Target, the bacterial endoribonuclease YoeB: MELRWSKNALKDIEYWKKTDSTKVKRIKELINNIVDSPYEGIGKPEPLRFEWTGYWSRRINSEHRLIYKYNEQYIEIVSCRYHYGK

Starting binder, a nanobody (VHH): QVQLVESGGGLVQPGGSLRLSCVDSRSTFPVLSMNWYRQAPGKERELVAALISGSSTYYADSVKGRFTISRDNAKNTVYLQMRDLKPEDTAVYYCNLMYLSPDIDDPWGQGTQVTVSS

The predicted pose of the binder on its target:
Amino acid sequence: MELRWSKNALKDIEYWKKTDSTKVKRIKELINNIVDSPYEGIGKPEPLRFEWTGYWSRRINSEHRLIYKYNEQYIEIVSCRYHYGK
Amino acid sequence: QVQLVESGGGLVQPGGSLRLSCVDSRSTFPVLSMNWYRQAPGKERELVAALISGSSTYYADSVKGRFTISRDNAKNTVYLQMRDLKPEDTAVYYCNLMYLSPDIDDPWGQGTQVTVSS
């Protein structure tokens, strides 16, 4: 299993490191849960639609989401700030 | 216990090169990214380069084309190769690893000083 971070997700995690480290811990918890159970678990996992078909979201909190794609070969983290689900 | 040791800093003339090393000699915990930061006197710490799992890299605009981050898995070591050094690169350089475990608080090393002066 390979973990991939987009450049946008890297910018988001650096934002959290500077502003609120509790979000970094939460993001790590979500990633660990995705590895164990990609489509079920903490953070109310939901599939995304339209141009994001194949991507999923998990709640960091009420305002922010972790957006990811999973297959048996990799987990790609696309963003971890703001609310992108439409 | 996680321990990070930076080395390779020093005094160098403008246009020179240095290679920084960061060794995690006491831990085999999985990591999400391996990062180099720097902090000049009176400024905030900034991310300079990152090696993300799966070979993706990030570089700050101020160092693109001059700095290269790399990893030697056999030695459990992360490198920052710095070339064409400028006075603006003068700072304490810190290694920081982002660990997968949420129970690890991603410790910082003590840093290594890089000084670029004629």
């Amino acid at each position: 299993m390979e973990l991939r971070w987009s450049k946008n997700a890297l910018k988001d995690i650096e934002y959290w490191k500077k502003t609120d480290s509790t979000k970094v811990k939460r993001i790590k918890e979500l990633i660990n849960n995705i590895v164990d159970s990609p489509y079920e678990g903490i953070g109310k996992p939901e599939p995304l639609r339209f141009e994001w078909t194949g991507y999923w979201s998990r709640r960091i909190n009420s305002e922010h989401r972790l957006i990811y794609k999973y297959n048996e070969q990799y987990i790609e983290i696309v963003s971890c700030r703001y609310h992108y689900g439409k | 216990q996680v321990q990070l040791v930076e080395s390779g800093g020093g005094l160098v003339q403008p246009g020179g090169s240095l290679r920084l090393s960061c060794v995690d000699s006491r831990s085999t915990f999985p990591v999400l990214s391996m990062n180099w930061y720097r902090q000049a006197p009176g400024k905030e710490r900034e991310l300079v380069a990152a090696l993300i799992s799966g070979s993706s890299t990030y570089y700050a605009d101020s160092v693109k084309g001059r700095f290269t981050i790399s990893r030697d898995n056999a030695k459990n070591t992360v490198y920052l190769q710095m070339r064409d050094l400028k006075p603006e690169d003068t700072a304490v350089y810190y290694c920081n690893l982002m660990y997968l475990s949420p129970d690890i608080d991603d410790p910082w090393g003590q840093g290594t000083q890089v000084t670029v002066s004629s």

The site combined a YoeB strand carrying Leu3 and Trp5 with a helical surface running from Leu10 to Asn32. In the starting nanobody, Leu32 (CDR1), Ile52 (CDR2) and Met98 (CDR3) gathered around target Trp5. Framework Tyr37 hydrogen-bonded to target Glu14 and Lys17, while CDR3 held target Lys28 through backbone hydrogen bonds and a salt bridge from Asp106.

All structures and binding effects described here were predicted by computation, and none was measured. Residues are numbered sequentially along each chain, without an antibody numbering scheme, and every substitution was made in the binder.

## Round 1: M98F

M98F made no appreciable difference in silico, and the starting design remained the current lead. In CDR3, Met98 lay against target Trp5, Ile13 and Lys28. Phenylalanine kept those contacts and also reached target Lys17 and Val24, but the backbone of binder Ile104 lost its hydrogen bond to target Lys28. Either hydrophobic side chain seemed to fit.

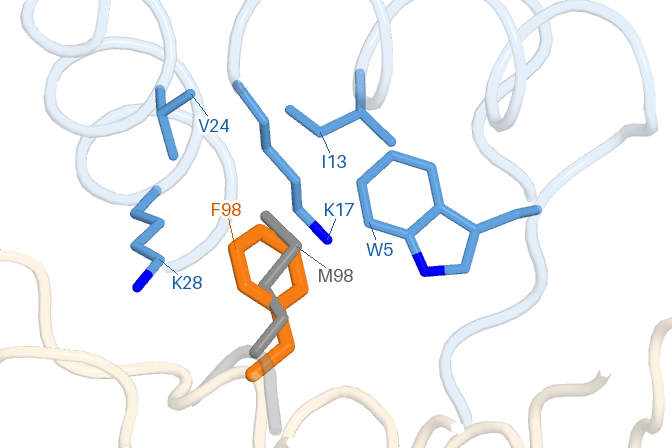
M98F, with the old side chain in gray, the new one in orange, and target Trp5, Ile13, Lys17, Val24 and Lys28 in blue. Dashes in these pictures mark polar contacts in a single prediction; the text follows the consensus of the predictions, so the two can differ.

## Round 2: P102E

The calculation disfavored P102E in CDR3. Like proline, glutamate rested on target Lys28 and Glu29, and it added a hydrogen bond to target Asn32. However, it brought a negative charge close to Glu29, and binder Ser53 lost its hydrogen bond to the target Leu3 backbone. Repulsion or the loss of proline's rigidity may have outweighed the new bond.

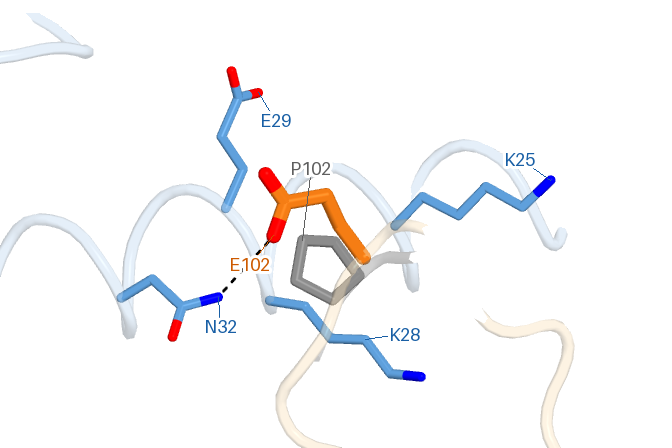
P102E with target Lys25, Lys28, Glu29 and Asn32.

## Round 3: Y99L and L100S

Together, Y99L and L100S outperformed the starting design in silico and gave a new current lead. These CDR3 positions kept their backbone hydrogen bonds to target Lys28 and Asn32, although serine gave up leucine's packing against Asn32. Binder Ile52 and Pro102 gained contact with target Leu3 and Lys25, respectively, while binder Met98 left target Trp5 and binder Ile104 lost its bond to target Lys28. This mixed picture did not explain the gain.

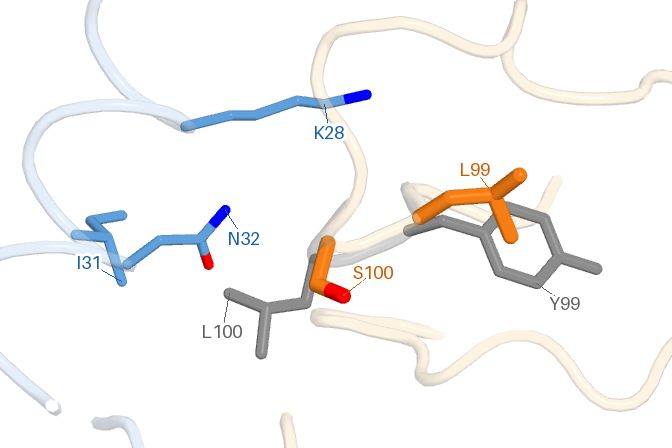
Y99L and L100S with target Lys28, Ile31 and Asn32.

## Round 4: S56Y, S100R and D103I

The combination of S56Y, S100R and D103I underperformed the current lead in silico. In CDR2, Tyr56 settled against target Arg4, which serine had only grazed. In CDR3, Arg100 added packing and a hydrogen bond to target Asn32, while Ile103 lost aspartate's marginal contact with target Lys25. Making CDR3 more positive beside target lysines may have been costly, but no substitution was tested alone.

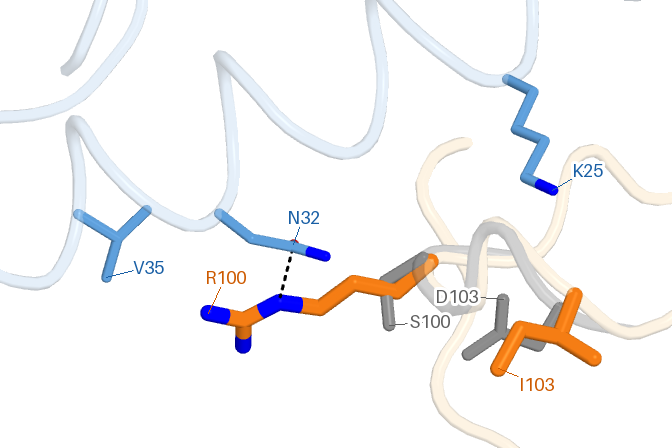
S100R and D103I with target Lys25, Asn32 and Val35.

## Round 5: P102Y

P102Y was strongly disfavored by the calculation. Tyrosine retained proline's contacts with target Lys25 and Glu29 and added Lys28. Binder Met98 regained target Trp5 as binder Ile52 lost target Leu3. The contacts hardly accounted for so large a drop. Since glutamate had also done poorly here, proline's restraint on the CDR3 backbone was a plausible common factor.

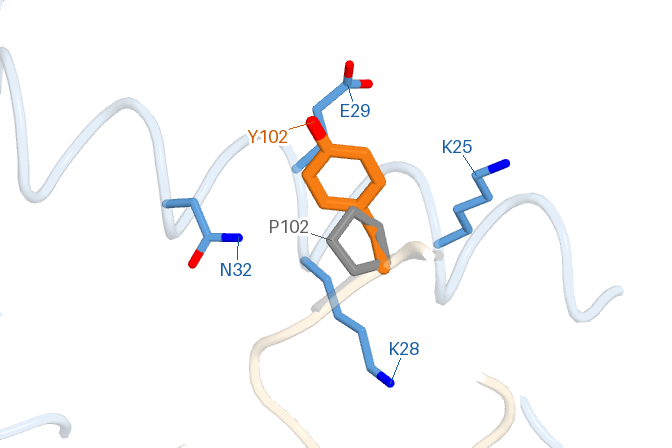
P102Y with target Lys25, Lys28, Glu29 and Asn32.

## Round 6: G54S, L99T and S101L

With G54S, L99T and S101L, the design underperformed by a wide margin in silico. Previously, Gly54 in CDR2 had no stable contact, the binder Leu99 backbone bonded to target Lys28, and binder Ser101 only brushed that lysine. The variant could not be placed reliably on YoeB, so no particular contact could be blamed.

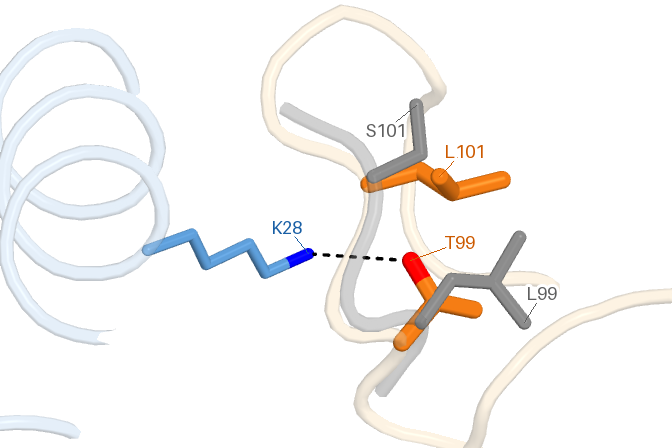
L99T and S101L with target Lys28.

## Round 7: I52F and Y58R

The CDR2 pair I52F and Y58R was disfavored by the calculation. Binder Ile52 had spanned target Leu3, Trp5 and Leu10, whereas phenylalanine met only Trp5. Binder Arg58 kept tyrosine's contact with target Leu10, touched target Ser6 and hydrogen-bonded to the Trp5 backbone. A rigid ring may have suited this hydrophobic patch less well, though its effect could not be separated from the arginine's.

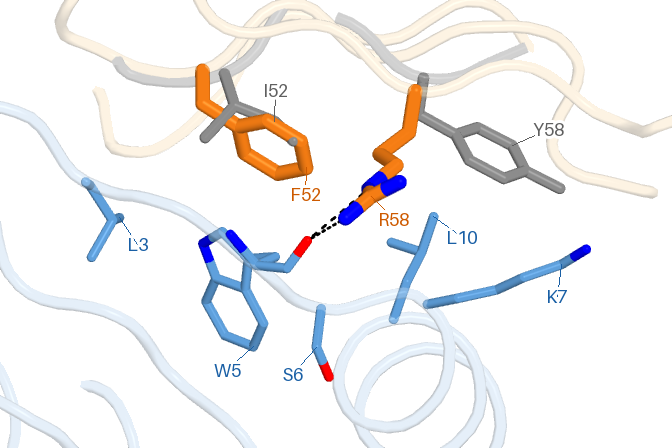
I52F and Y58R with target Leu3, Trp5, Ser6, Lys7 and Leu10.

## Round 8: I52L, S53G and S100L

The calculation favored I52L, S53G and S100L together, and all were carried into the current lead. Binder Leu52 lay against target Trp5 and Leu10 and formed a new backbone-to-backbone hydrogen bond with Trp5, while Gly53 gave up serine's packing against target Leu3. Binder Leu32 gained packing and a backbone hydrogen bond with Trp5, and the restored Leu100 covered target Ile31 and Asn32.

Leucine branches farther from the backbone than isoleucine, and glycine is flexible, so the pair may have let CDR2 settle along the target strand. The share due to each substitution remained unknown.

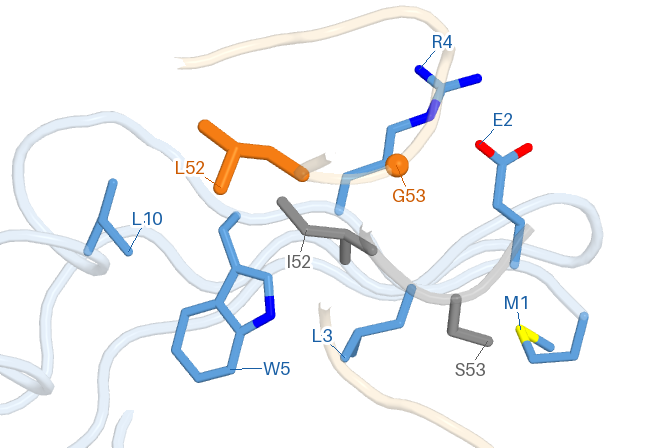
I52L and S53G with target Met1, Glu2, Leu3, Arg4, Trp5 and Leu10.

## Round 9: M98F

On this background, M98F came out about level with the current lead in silico and was not kept. The ring again added target Lys17 and Val24 to methionine's contacts with Trp5, Ile13 and Lys28. Covering more of the helical surface brought no predicted benefit.

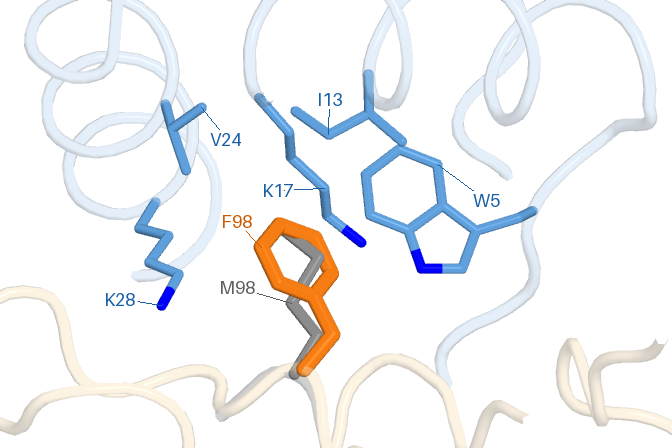
M98F with target Trp5, Ile13, Lys17, Val24 and Lys28.

## Round 10: S56D

The calculation was essentially indifferent to S56D, so serine stayed. Ser56 in CDR2 had only skimmed target Trp5, and aspartate made no lasting contact. A charge at this edge of the interface could probably remain in solvent at little cost.

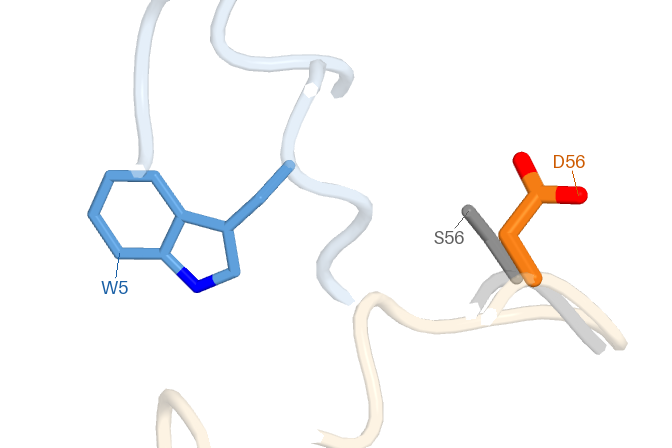
S56D with target Trp5.

## Round 11: G54E and P102R

G54E with P102R underperformed heavily in silico. Binder Glu54 kept the backbone hydrogen bond that glycine now made to target Glu2, but pressed a like charge against that residue. Binder Arg102 lost proline's packing against target Lys25 and Glu29, and binder Leu100 lost its backbone bond to target Asn32. Repulsion in CDR2 and a disturbed CDR3 could both have contributed.

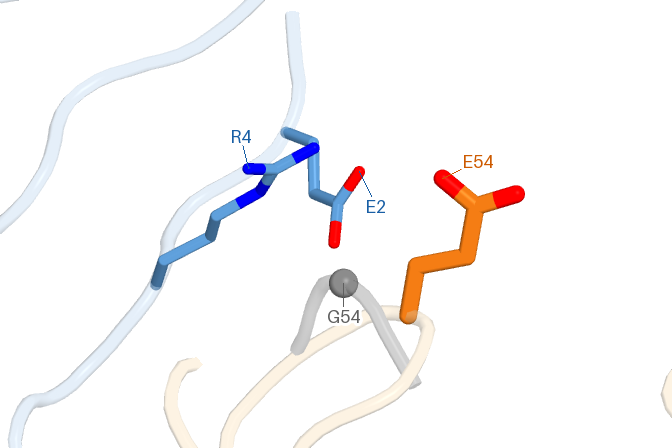
G54E with target Glu2 and Arg4.

## Round 12: S33I

S33I outperformed the current lead in silico and was carried forward. Serine at this CDR1 position had scarcely reached target Trp5, whereas isoleucine packed against it. Framework Glu44 regained a salt bridge to target Lys18 that had been lost in round 8, although binder Leu32 lost its backbone hydrogen bond to Trp5. The gain belonged to this substitution alone, and probably came from putting a larger nonpolar surface beside the tryptophan ring.

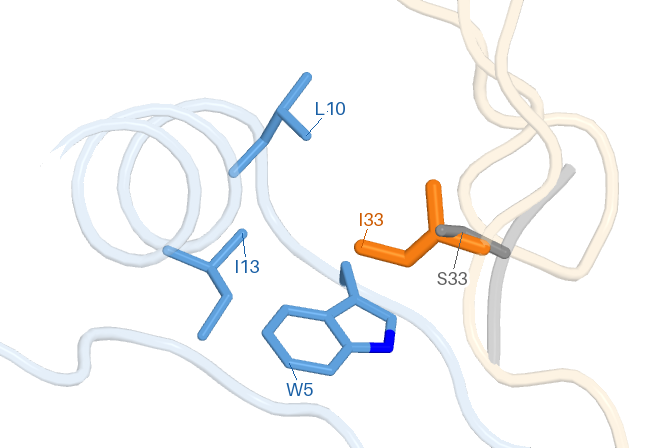
S33I with target Trp5, Leu10 and Ile13.

## Round 13: L52W, P102D and I104Y

The calculation strongly disfavored the set of L52W, P102D and I104Y. Binder Trp52 touched target Arg4, Trp5 and Leu10 and bonded to the Trp5 backbone, but the backbone-to-backbone pairing was gone. Binder Asp102 lost proline's contacts with target Lys25 and Glu29, while position 104 stayed peripheral. The backbone bonds from binder Gly54 to target Glu2 and from binder Leu100 to target Asn32 also disappeared, suggesting that both CDR2 and CDR3 sat less snugly.

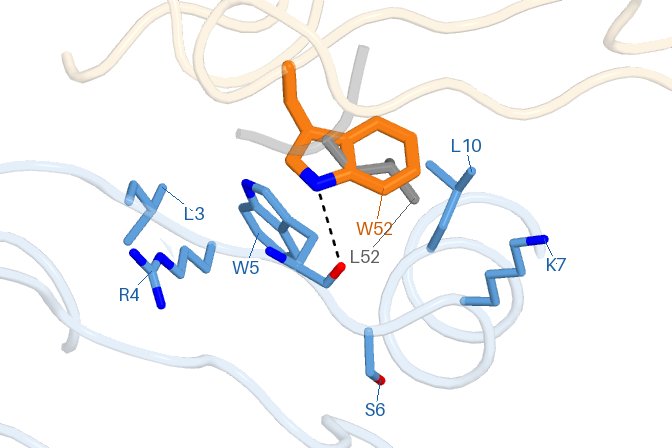
L52W with target Leu3, Arg4, Trp5, Ser6, Lys7 and Leu10.

## Round 14: L100W

L100W underperformed in silico. Tryptophan at this CDR3 position kept the backbone bond to target Asn32 and the contact with Ile31, but exchanged leucine's packing against Asn32 for target Leu3 and Val35. These hydrophobic contacts looked reasonable and did not explain the result, though the bulky ring may have been harder to accommodate.

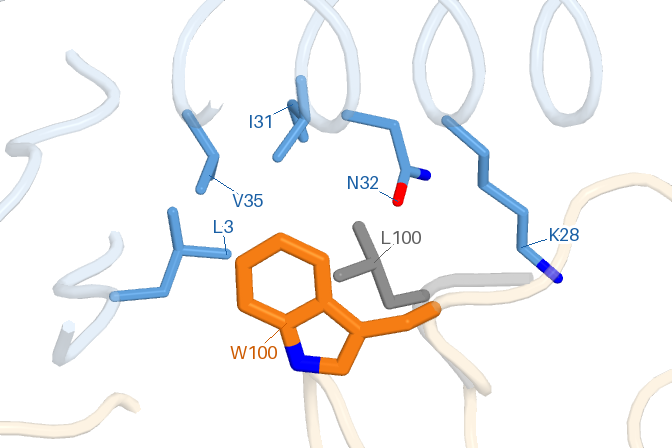
L100W with target Leu3, Lys28, Ile31, Asn32 and Val35.

## Round 15: L32N, G53K and G54I

Combining L32N, G53K and G54I was heavily disfavored by the calculation. Binder Leu32 had bridged target Leu3, Trp5 and Ile31, while asparagine retained only Trp5, albeit with a hydrogen bond. In CDR2, Lys53 leaned on target Glu2, Ile54 lost glycine's backbone bond to it, and Leu52 lost its backbone pairing with target Trp5. A polar group in a hydrophobic patch and the removal of flexible glycines were both plausible causes.

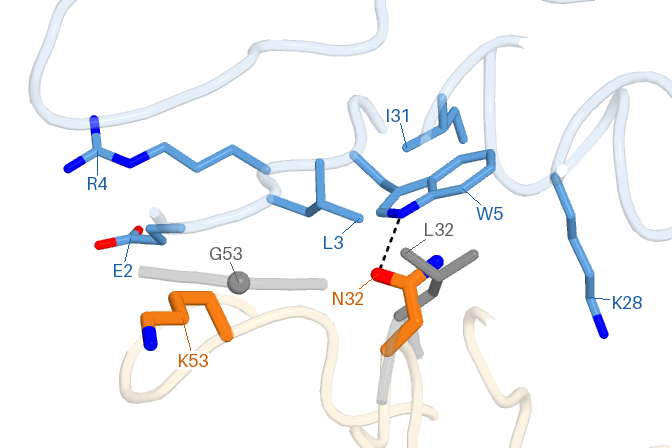
L32N and G53K with target Glu2, Leu3, Arg4, Trp5, Lys28 and Ile31.

## Round 16: I33T, L52K and G54R

The variant carrying I33T, L52K and G54R greatly underperformed in silico. The nanobody adopted a different pose, in which positions 33 and 52 left target Trp5 and position 54 left target Glu2. Binder Lys52 instead touched target Met1, hydrogen-bonded to Tyr70 and formed a salt bridge with Glu72. The more polar side chains probably no longer supported the hydrophobic cluster around Trp5.

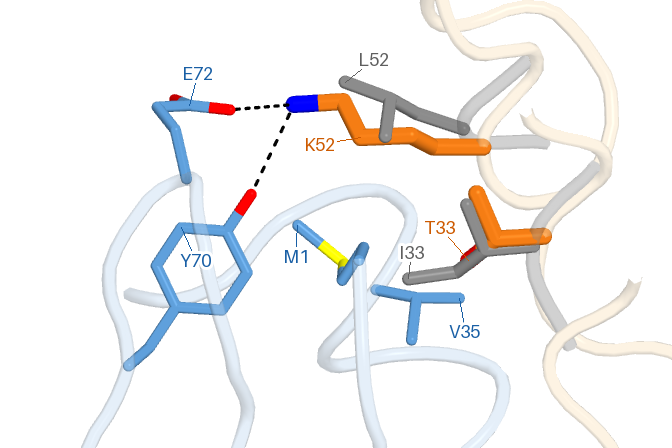
I33T and L52K with target Met1, Val35, Tyr70 and Glu72, the old binder superimposed on the new pose.

## Round 17: T57I

T57I was neither favored nor disfavored by the calculation, and the current lead stood. Threonine and isoleucine at this CDR2 position both made only glancing contact with target Lys7, so the added hydrophobic surface apparently had little to pack against.

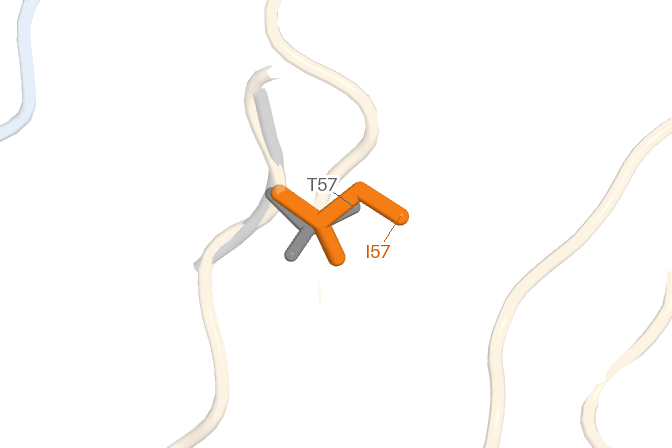
T57I, with no target residue near enough to be drawn.

## Round 18: L52I and L99Y

L52I and L99Y, both returns to starting residues, were strongly disfavored by the calculation. Binder Ile52 still touched target Trp5, but lost leucine's backbone pairing with it and the contacts with target Lys7 and Leu10. Binder Tyr99 kept the backbone bond to target Lys28. Binder Ser101 and Ile104 gained backbone bonds to that lysine, while binder Leu32 and Leu100 both lost target Ile31. The result supported the leucines as a pair, without showing which mattered more.

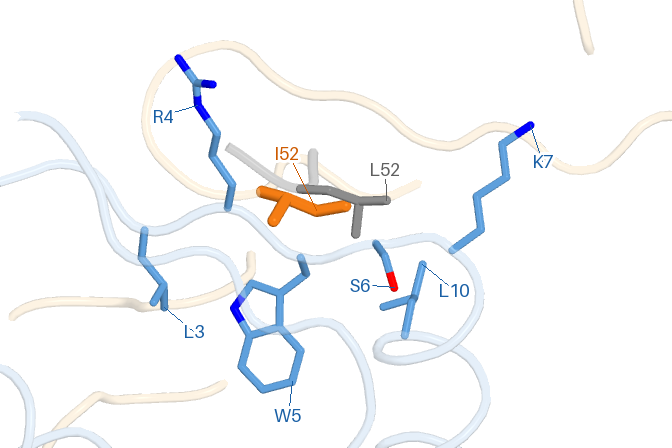
L52I with target Leu3, Arg4, Trp5, Ser6, Lys7 and Leu10.

The best design overall was the one from round 12: QVQLVESGGGLVQPGGSLRLSCVDSRSTFPVLIMNWYRQAPGKERELVAALLGGSSTYYADSVKGRFTISRDNAKNTVYLQMRDLKPEDTAVYYCNLMLLSPDIDDPWGQGTQVTVSS

It differed from the start by S33I, I52L, S53G and Y99L. It far outperformed the starting nanobody in silico, and its interface was predicted with confidence.

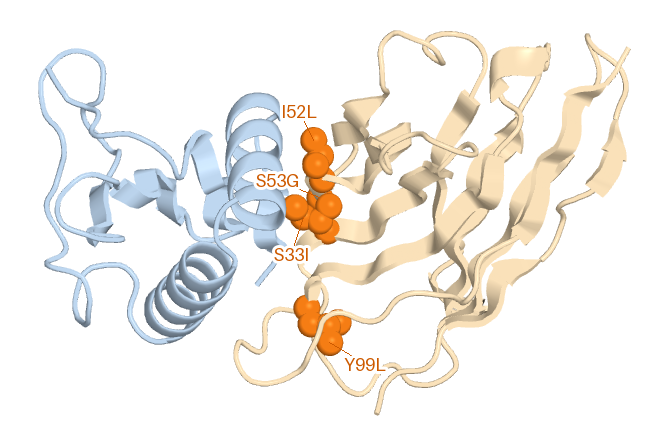
The whole final complex, with YoeB in pale blue, the binder in pale orange and the side chains that differ from the start as orange spheres.

Against YoeB, the predictions favored a nonpolar enclosure for target Trp5, built from binder Leu32, Ile33, Leu52 and Met98, with phenylalanine about equally acceptable at 98. They favored a CDR2 with glycines at 53 and 54, whose backbone bonded to the target strand at Glu2 and Trp5. In CDR3, the preferred design had Leu99 and Asp106 holding target Lys28, Leu100 against target Ile31 and Asn32, and Pro102 against target Lys25 and Glu29. Binder Tyr37, Glu44, Leu47 and Tyr58 covered the helical surface from target Leu10 to Lys18, though their individual importance was not tested.

The predictions argued against replacing Pro102 or enlarging Leu100 to tryptophan. On evidence from combined substitutions only, they also disfavored aromatic or charged residues at binder position 52, a polar residue at 32, threonine at 33 and every replacement tried for Gly54. The single substitutions at peripheral positions 56 and 57 changed little, and extra contacts alone were a poor guide to predicted binding.